Student: The target is a cyclic nucleotide-binding protein from Pseudomonadota: MDKSALFLEQFAKNAPLIGGLFHGLAHEELGELVGLSEMAVFDGGAEVFREGDAGDTMYVVISGKFAVTRLDALGNEVRLATVGDGEAFGEIVLLEHVRRTATVRALIPSVALCFGRQALEHLPGLTMKLYQNMVLMLARRLRLTTDELLLQETQRRRAAGETGQAAES

The starting minibinder is: MAKKVKLSNFNFDPHEAFRKAKKEYKKAEKEYEKSGGKKAIPLAKAREKFLQALFNALKKEAKKLLQ

Predicted starting complex, target first:
């Protein structure tokens, strides 16, 4: 068995509910991060940020549900993901100096913990832990998204009678 | 409506489960130090319980903000 696959499986199975983001942090490190953070409260339907916005904060959902979307070429919003309790969003801008890559909107009344790049700068010696946790979190999200797409493709081919690789067209 | 509240304004000590988990985590940290780093598994377990207790306390405070 590949050690990398075993590690990811164990991480996903044993990650705490507040996301794997805080895994391995000492209680003092958690206290400082939480102390530099804010709870942001959103009404249902509220836009947290829009694709293309400047930003330097990320969010961890405490209670609620958020949709992650992008615009297609016709201007229609396409749902990329739904994020709920204990999951994070908006982290890309902390990893890269880029604009927001998607729009995020609260689907129901929601509360999220939010913190920025400067919080990471105030936590020497744990930045690598946080980045490693972000990488593992993103890898899990990619795997789950890929699995869902494969399932949807299988179901579409069954509905079309499985006439080869071009069953849709 | 986006309303932001600093977490430094919250008092988590009235949350009994949080206080207990924090105390146990601090105890596990001391035992880890006294063992010269050999009691890593109990420390990791106490840390995970503390994270869960923290999240549960945050969730209770979040419900107050939504009301």
């Amino acid at each position: 068995m590949d050690k990398s696959a075993l590690f990811l499986e164990q991480f996903a199975k044993n990650a705490p509910l507040i996301g794997g983001l805080f895994h391995g942090l000492a209680h003092e490190e958690l206290g400082e991060l939480v102390g530099l953070s804010e709870m942001a409260v959103f009404d249902g339907g509220a836009e947290v940020f829009r694709e293309g916005d400047a930003g330097d904060t990320m969010y961890v959902v405490i209670s609620g549900k958020f949709a992650v979307t992008r615009l297609d070429a016709l201007g229609n919003e396409v749902r990329l993901a739904t994020v709920g309790d204990g999951e994070a969003f908006g982290e890309i801008v902390l990893l890269e100096h880029v604009r927001r890559t998607a729009t995020v909107r609260a689907l129901i009344p929601s509360v999220a913990l939010c913190f920025g790049r400067q919080a990471l700068e105030h936590l020497p010696g744990l930045t690598m832990k946080l980045y490693q946790n972000m990488v593992l979190m993103l890898a899990r999200r990619l795997r789950l998204t890929t699995d869902e797409l494969l399932l949807q493709e299988t179901q579409r081919r069954r509905a079309a009678g499985e006439t080869g690789q071009a069953a849709e067209s | 409506m986006a309303k932001k509240v600093k977490l430094s304004n919250f008092n988590f000590d009235p949350h009994e489960a949080f206080r207990k988990a924090k105390k146990e985590y601090k105890k596990a940290e001391k035992e880890y130090e006294k063992s010269g780093g050999k009691k890593a598994i109990p420390l990791a377990k106490a840390r995970e319980k503390f994270l869960q207790a923290l999240f549960n306390a945050l969730k209770k405070e979040a419900k107050k903000l939504l009301q």

Tutor: Every structure here, and every gain, loss or tie, is computed rather than measured.

Student: If we put leucine in place of the binder's Phe55, do we lose affinity?

Tutor: Yes, predicted affinity falls. From the second helix, Phe55 lies against the target's Leu17, Ile18, Ile62, Asp85 and Gly86. The mutant has no reliable placement; leucine may be too small to span that patch.

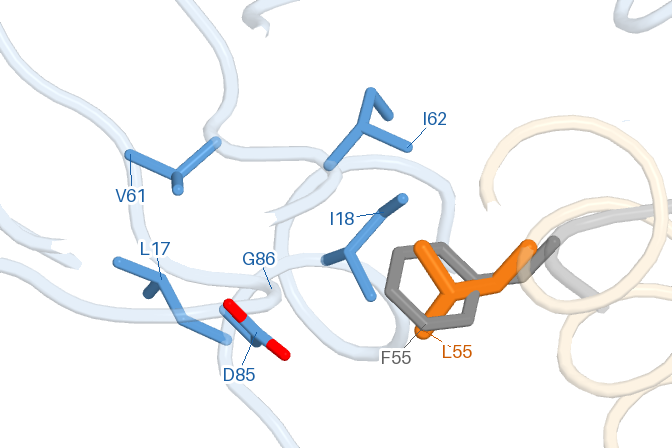
Leucine replacing Phe55 near target Leu17, Ile18 and Ile62, with the old side chain gray, the new orange and the target blue. The close-ups each come from a single predicted structure, whose polar contacts are dashed; the description keeps to bonds found in a majority of the models.

Student: With tyrosine in place of Ala2 and arginine in place of Leu7, is binding more or less avid?

Tutor: Much less, the predictions suggest, with no dependable pose. Ala2 touches target Phe42, and Leu7 nestles among target Val34, Met39 and Leu113. A charge probably suits that greasy site poorly, though either mutation could be responsible.

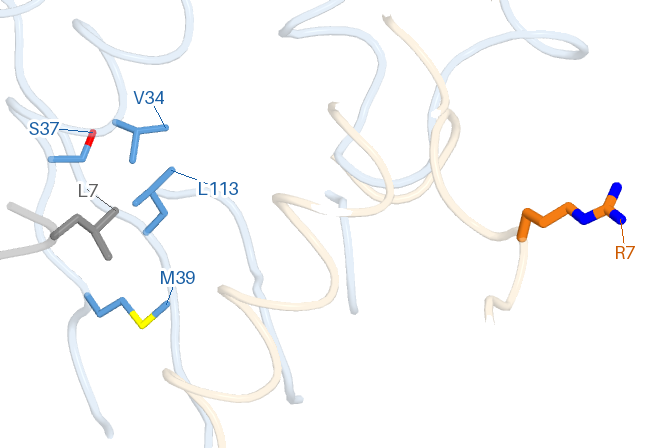
Arginine replacing Leu7, overlaid on the earlier pose, near target Val34, Met39 and Leu113.

Student: Do tryptophan in place of Leu7 and methionine in place of Glu29 weaken or strengthen the grip?

Tutor: They greatly weaken the predicted grip, leaving the pose uncertain. Tryptophan may crowd Leu7's site, and methionine cannot reproduce Glu29's hydrogen bond to target His27.

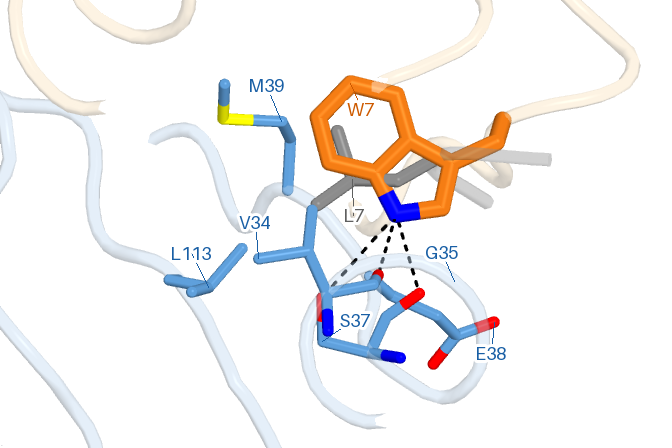
Tryptophan replacing Leu7 near target Val34, Met39 and Leu113.

Student: How does aspartate in place of Glu48 compare with the best design so far?

Tutor: It probably underperforms, and gives no trustworthy pose. Glu48 only grazes target Asn14, so its contacts hardly explain this. Aspartate's lower helix propensity might matter.

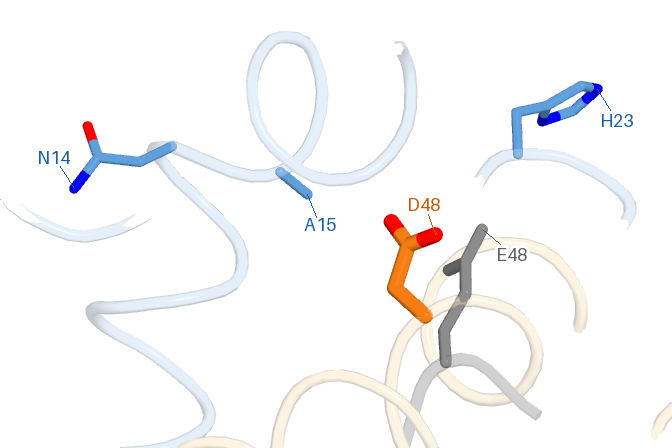
Aspartate replacing Glu48 near target Asn14, Ala15 and His23.

Student: Do we lose affinity with serine in place of both Tyr25 and Leu54?

Tutor: Yes, computed affinity drops, and the placement becomes unclear. Tyr25 rests on target Ala26 and His27 and hydrogen-bonds to the backbone of target Leu25, while Leu54 brushes target Val34. Serines presumably leave too little packing surface.

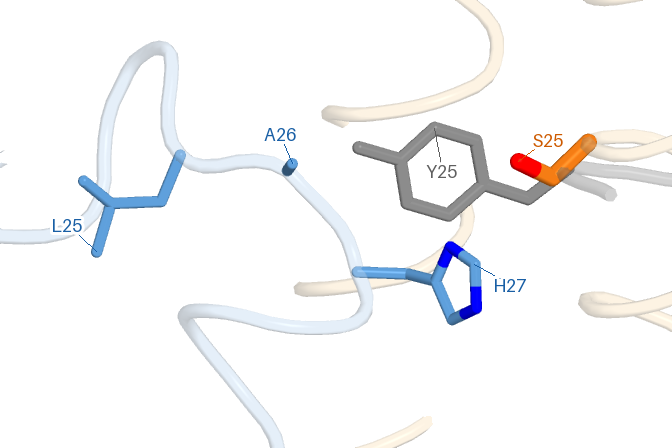
Serine replacing Tyr25, overlaid on the earlier pose, near target Leu25, Ala26 and His27.

Student: With leucine in place of Lys4, is binding more or less avid?

Tutor: Apparently neither; modelled binding looks unchanged. Both side chains pack from the binder's strand onto target Glu38 and Ala40, so the charge seems dispensable. We keep the starting design.

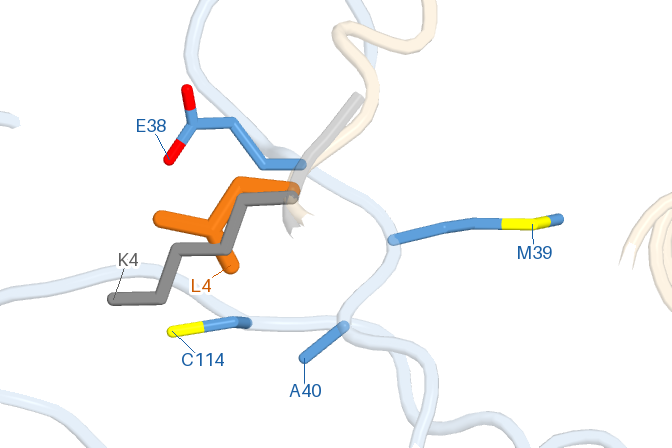
Leucine replacing Lys4 near target Glu38 and Ala40.

Student: Does phenylalanine in place of Tyr25 weaken or strengthen the grip?

Tutor: It is predicted to strengthen it, making this the best design so far. The ring stays on target Ala26 and His27, while the hydrogen bond to target Leu25 disappears. Perhaps that bond does not repay the cost of stripping water from the hydroxyl.

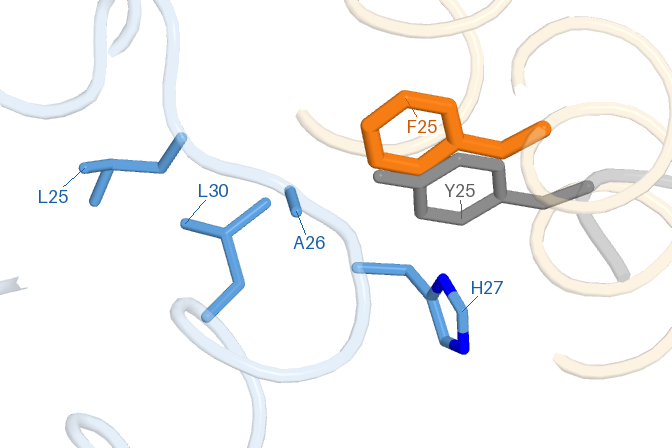
Phenylalanine replacing Tyr25 near target Leu25, Ala26, His27 and Leu30.

Student: How does a mutant with methionine in place of Lys45 and histidine in place of Leu51 compare?

Tutor: It probably underperforms by a wide margin. Position 45 makes no lasting contact either way. Leu51 packs against target Phe22 and Leu30; histidine gains a hydrogen bond to Phe22's backbone and touches target His23, but leaves Leu30. Binder Leu7 also loses its backbone bond to target Ser37. A polar ring may be a poor trade for hydrophobic packing.

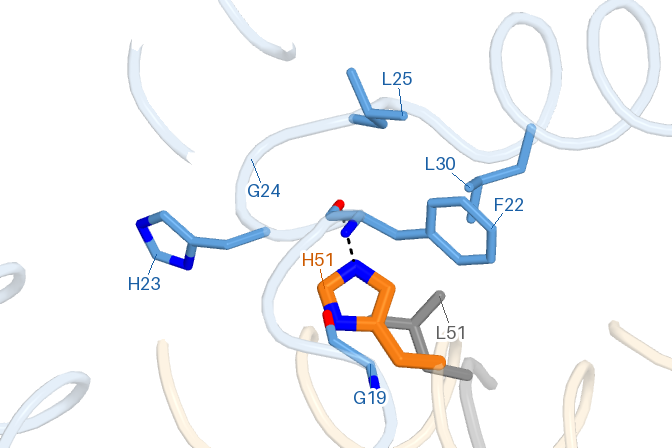
Histidine replacing Leu51 near target Phe22, His23 and Leu30.

Student: If we put asparagine in place of Lys6 and valine in place of Arg47, do we lose affinity?

Tutor: Yes, predicted affinity falls sharply, and no convincing pose emerges. Lys6 lies against target Glu38, while Arg47 touches target Gly24 and hydrogen-bonds to the backbone of target Leu25. Both replacements are shorter and uncharged, and valine cannot make that bond.

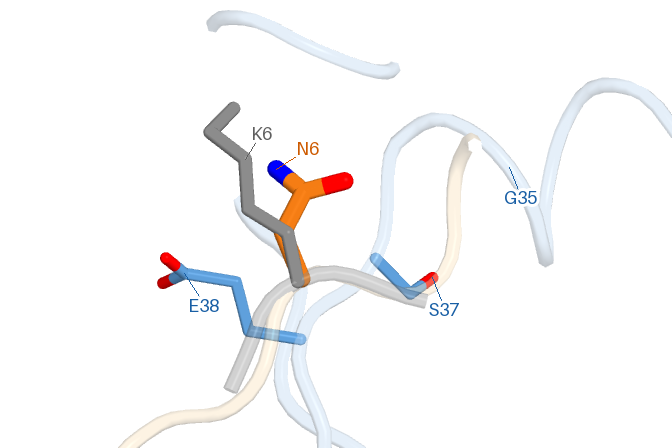
Asparagine replacing Lys6 near target Ser37 and Glu38.

Student: With arginine in place of Lys3 and valine in place of Leu7, is binding more or less avid?

Tutor: More avid, by prediction, so both mutations join the best design so far. Arg3 keeps the backbone bond to target Val41 and adds packing against it. Val7 keeps its backbone bond to target Ser37 and its contact with target Val34, but gives up target Met39 and Leu113. Neither mutation can be credited alone.

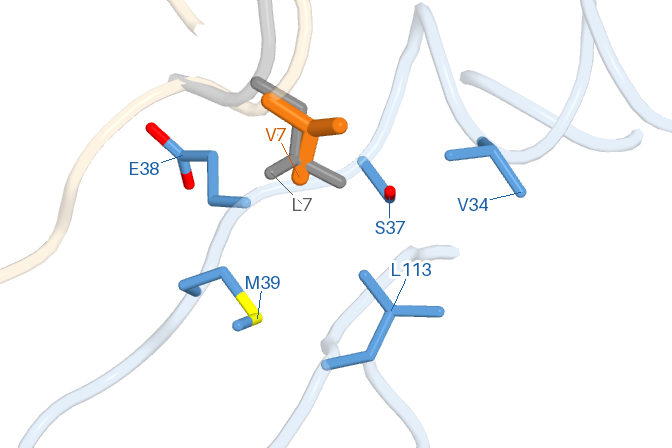
Valine replacing Leu7 near target Val34, Ser37, Met39 and Leu113.

Student: Do glutamate in place of Leu65 and glutamine in place of Leu66 weaken or strengthen the grip?

Tutor: They weaken the modelled grip severely, and the pose becomes unreliable. Ending the second helix, Leu65 covers target Met39 and Val41, and Leu66 covers target Pro109, Ser110 and Val111. Polar residues likely suit this mostly nonpolar surface badly.

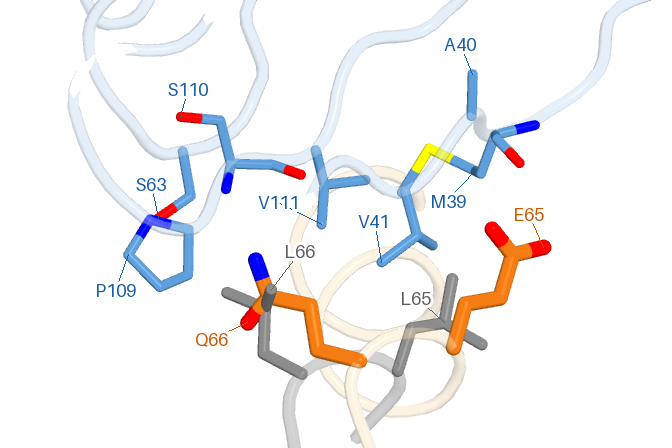
Glutamate and glutamine replacing Leu65 and Leu66, overlaid on the earlier pose, near target Met39, Val41 and Val111.

Student: How do threonine in place of Arg3 and tryptophan in place of Phe50 fare against the best design so far?

Tutor: The mutant probably falls far short. Thr3 retains the backbone bond to target Val41 but not the packing. Position 50 moves from target Leu30 to His27, and the whole binder shifts, possibly to accommodate the larger ring.

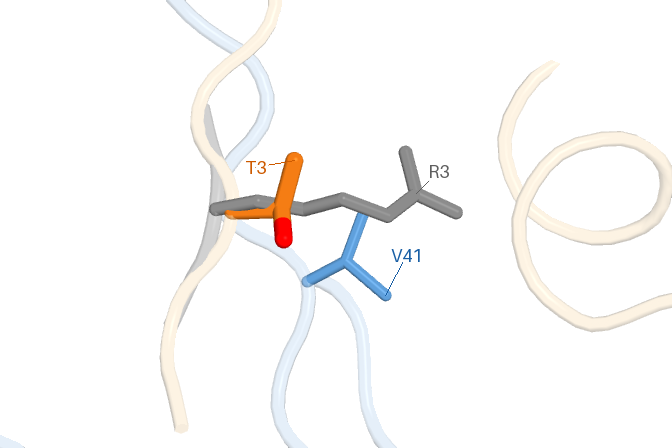
Threonine replacing Arg3 beside target Val41.

Student: Do we lose affinity with leucine in place of Lys4 and lysine in place of Pro14?

Tutor: No, we gain predicted affinity, and this becomes the best design so far. Leu4 still touches target Glu38 and Ala40, though not Cys114, and binder Leu58 regains a contact with target Met39. Neither residue at loop position 14 steadily touches the target. Leu4 alone was neutral in the starting design, so Lys14 may help indirectly, but the contacts leave the cause open.

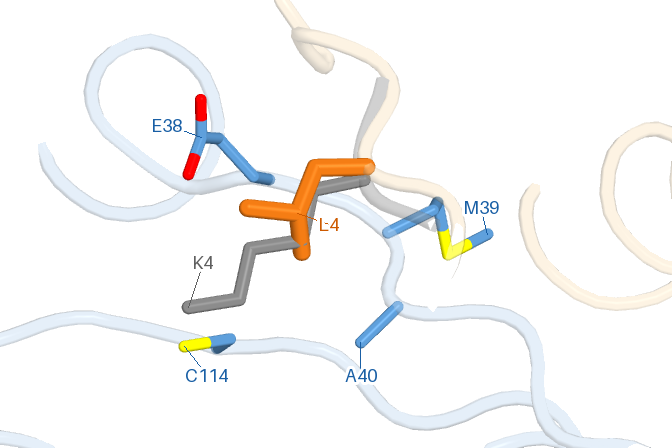
Leucine replacing Lys4 near target Glu38, Ala40 and Cys114.

Student: With serine in place of both Phe55 and Leu58, is binding more or less avid?

Tutor: Far less, in the models. Ser55 loses all of the ring's steady contacts, and Ser58 keeps target Ile62 but loses target Met39. This probably hollows out the hydrophobic center of the interface.

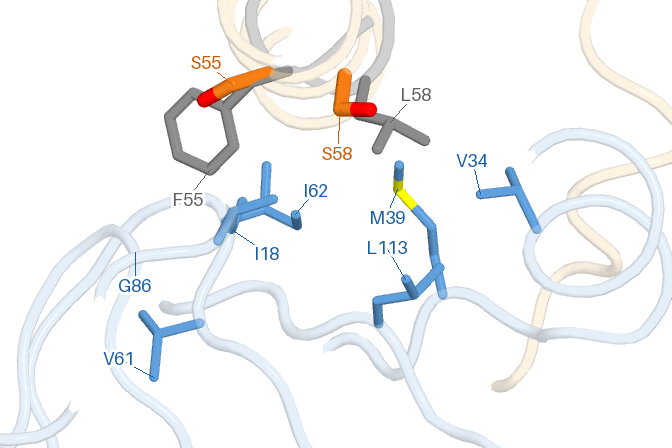
Serines replacing Phe55 and Leu58 near target Ile18, Met39 and Ile62.

Student: Do leucine in place of Ala44 and valine in place of Leu58 weaken or strengthen the grip?

Tutor: They are expected to weaken it. Ala44 skims target Leu8, whereas Leu44 finds no steady partner. Val58 keeps target Met39 and Ile62 and adds Leu113, so its contacts do not explain the loss. Valine's poorer fit to helices could contribute.

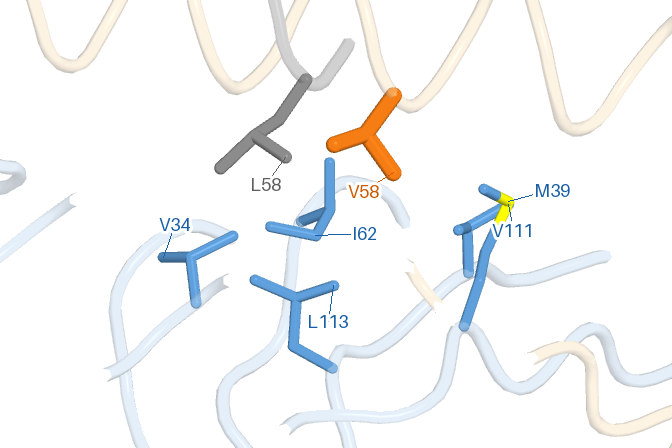
Valine replacing Leu58 near target Met39, Ile62 and Leu113.

Student: How does a mutant with tyrosine in place of Ser8 and leucine in place of Phe50 compare?

Tutor: It probably does much worse. Ser8 just reaches target Gly35, and tyrosine makes no stable contact. Leu50 trades target Leu30 for His27, as tryptophan did, and binder Val7 loses its backbone bond to target Ser37. Phenylalanine may fit best, though both replacements came with a second mutation.

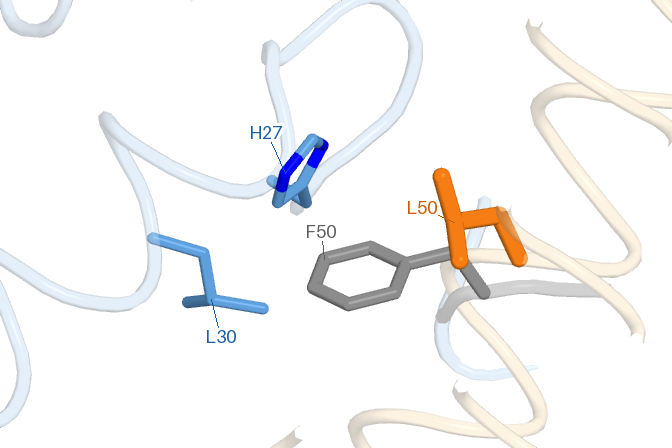
Leucine replacing Phe50 near target His27 and Leu30.

Student: If we put phenylalanine in place of Val5 and leucine in place of Glu48, do we lose affinity?

Tutor: Yes, computed affinity falls. Phe5 keeps the backbone bond to target Met39 and adds packing on target Val41. Glu48 by now lies against target Phe11 and Ile18, and leucine keeps only Phe11. Since aspartate also fared worse, glutamate's reach may matter, but Phe5 could share the blame.

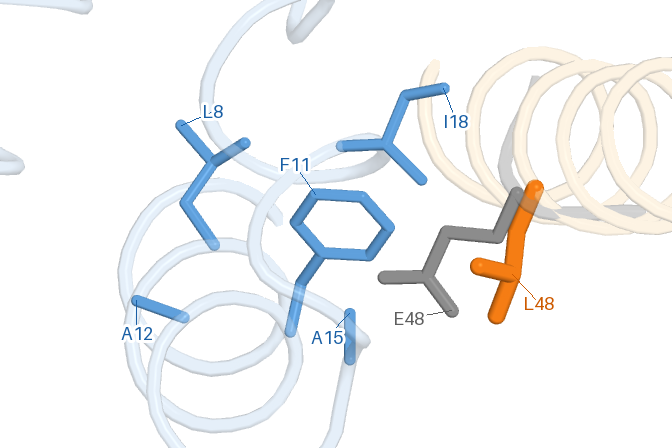
Leucine replacing Glu48 near target Phe11 and Ile18.

Student: Which design is best overall?

Tutor: The one carrying Arg3, Leu4, Val7, Lys14 and Phe25, predicted to bind far better than the start, with a confidently modelled interface: MARLVKVSNFNFDKHEAFRKAKKEFKKAEKEYEKSGGKKAIPLAKAREKFLQALFNALKKEAKKLLQ

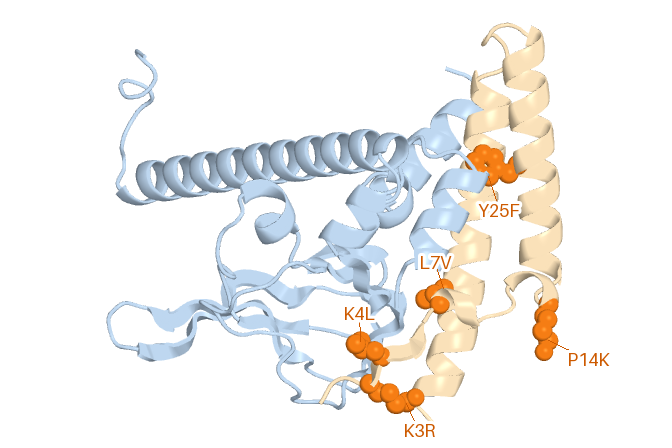
The final complex, with the target pale blue, the binder pale orange and the changed side chains as orange spheres.

Student: What does this target want from a binder?

Tutor: The predictions favor a strand whose backbone pairs with target Val41, Met39 and Ser37 through binder positions 3, 5 and 7, with a modest aliphatic residue at 7. They favor a hydrophobic helix face: Phe50 and Leu51 on target Leu30, Phe55 and Leu58 around target Ile62, and Leu65 and Leu66 over target Val41 and Val111. Phenylalanine beats tyrosine at 25, beside target His27.

The preferred design also keeps Glu48 and the polar links from Glu29 to target His27, Arg47 to target Leu25, and Lys59 to target Asp85. The models argue against shrinking Phe55, making the hydrophobic face polar, resizing Phe50, or putting bulk or charge at 7, although most of those lessons rest on paired mutations.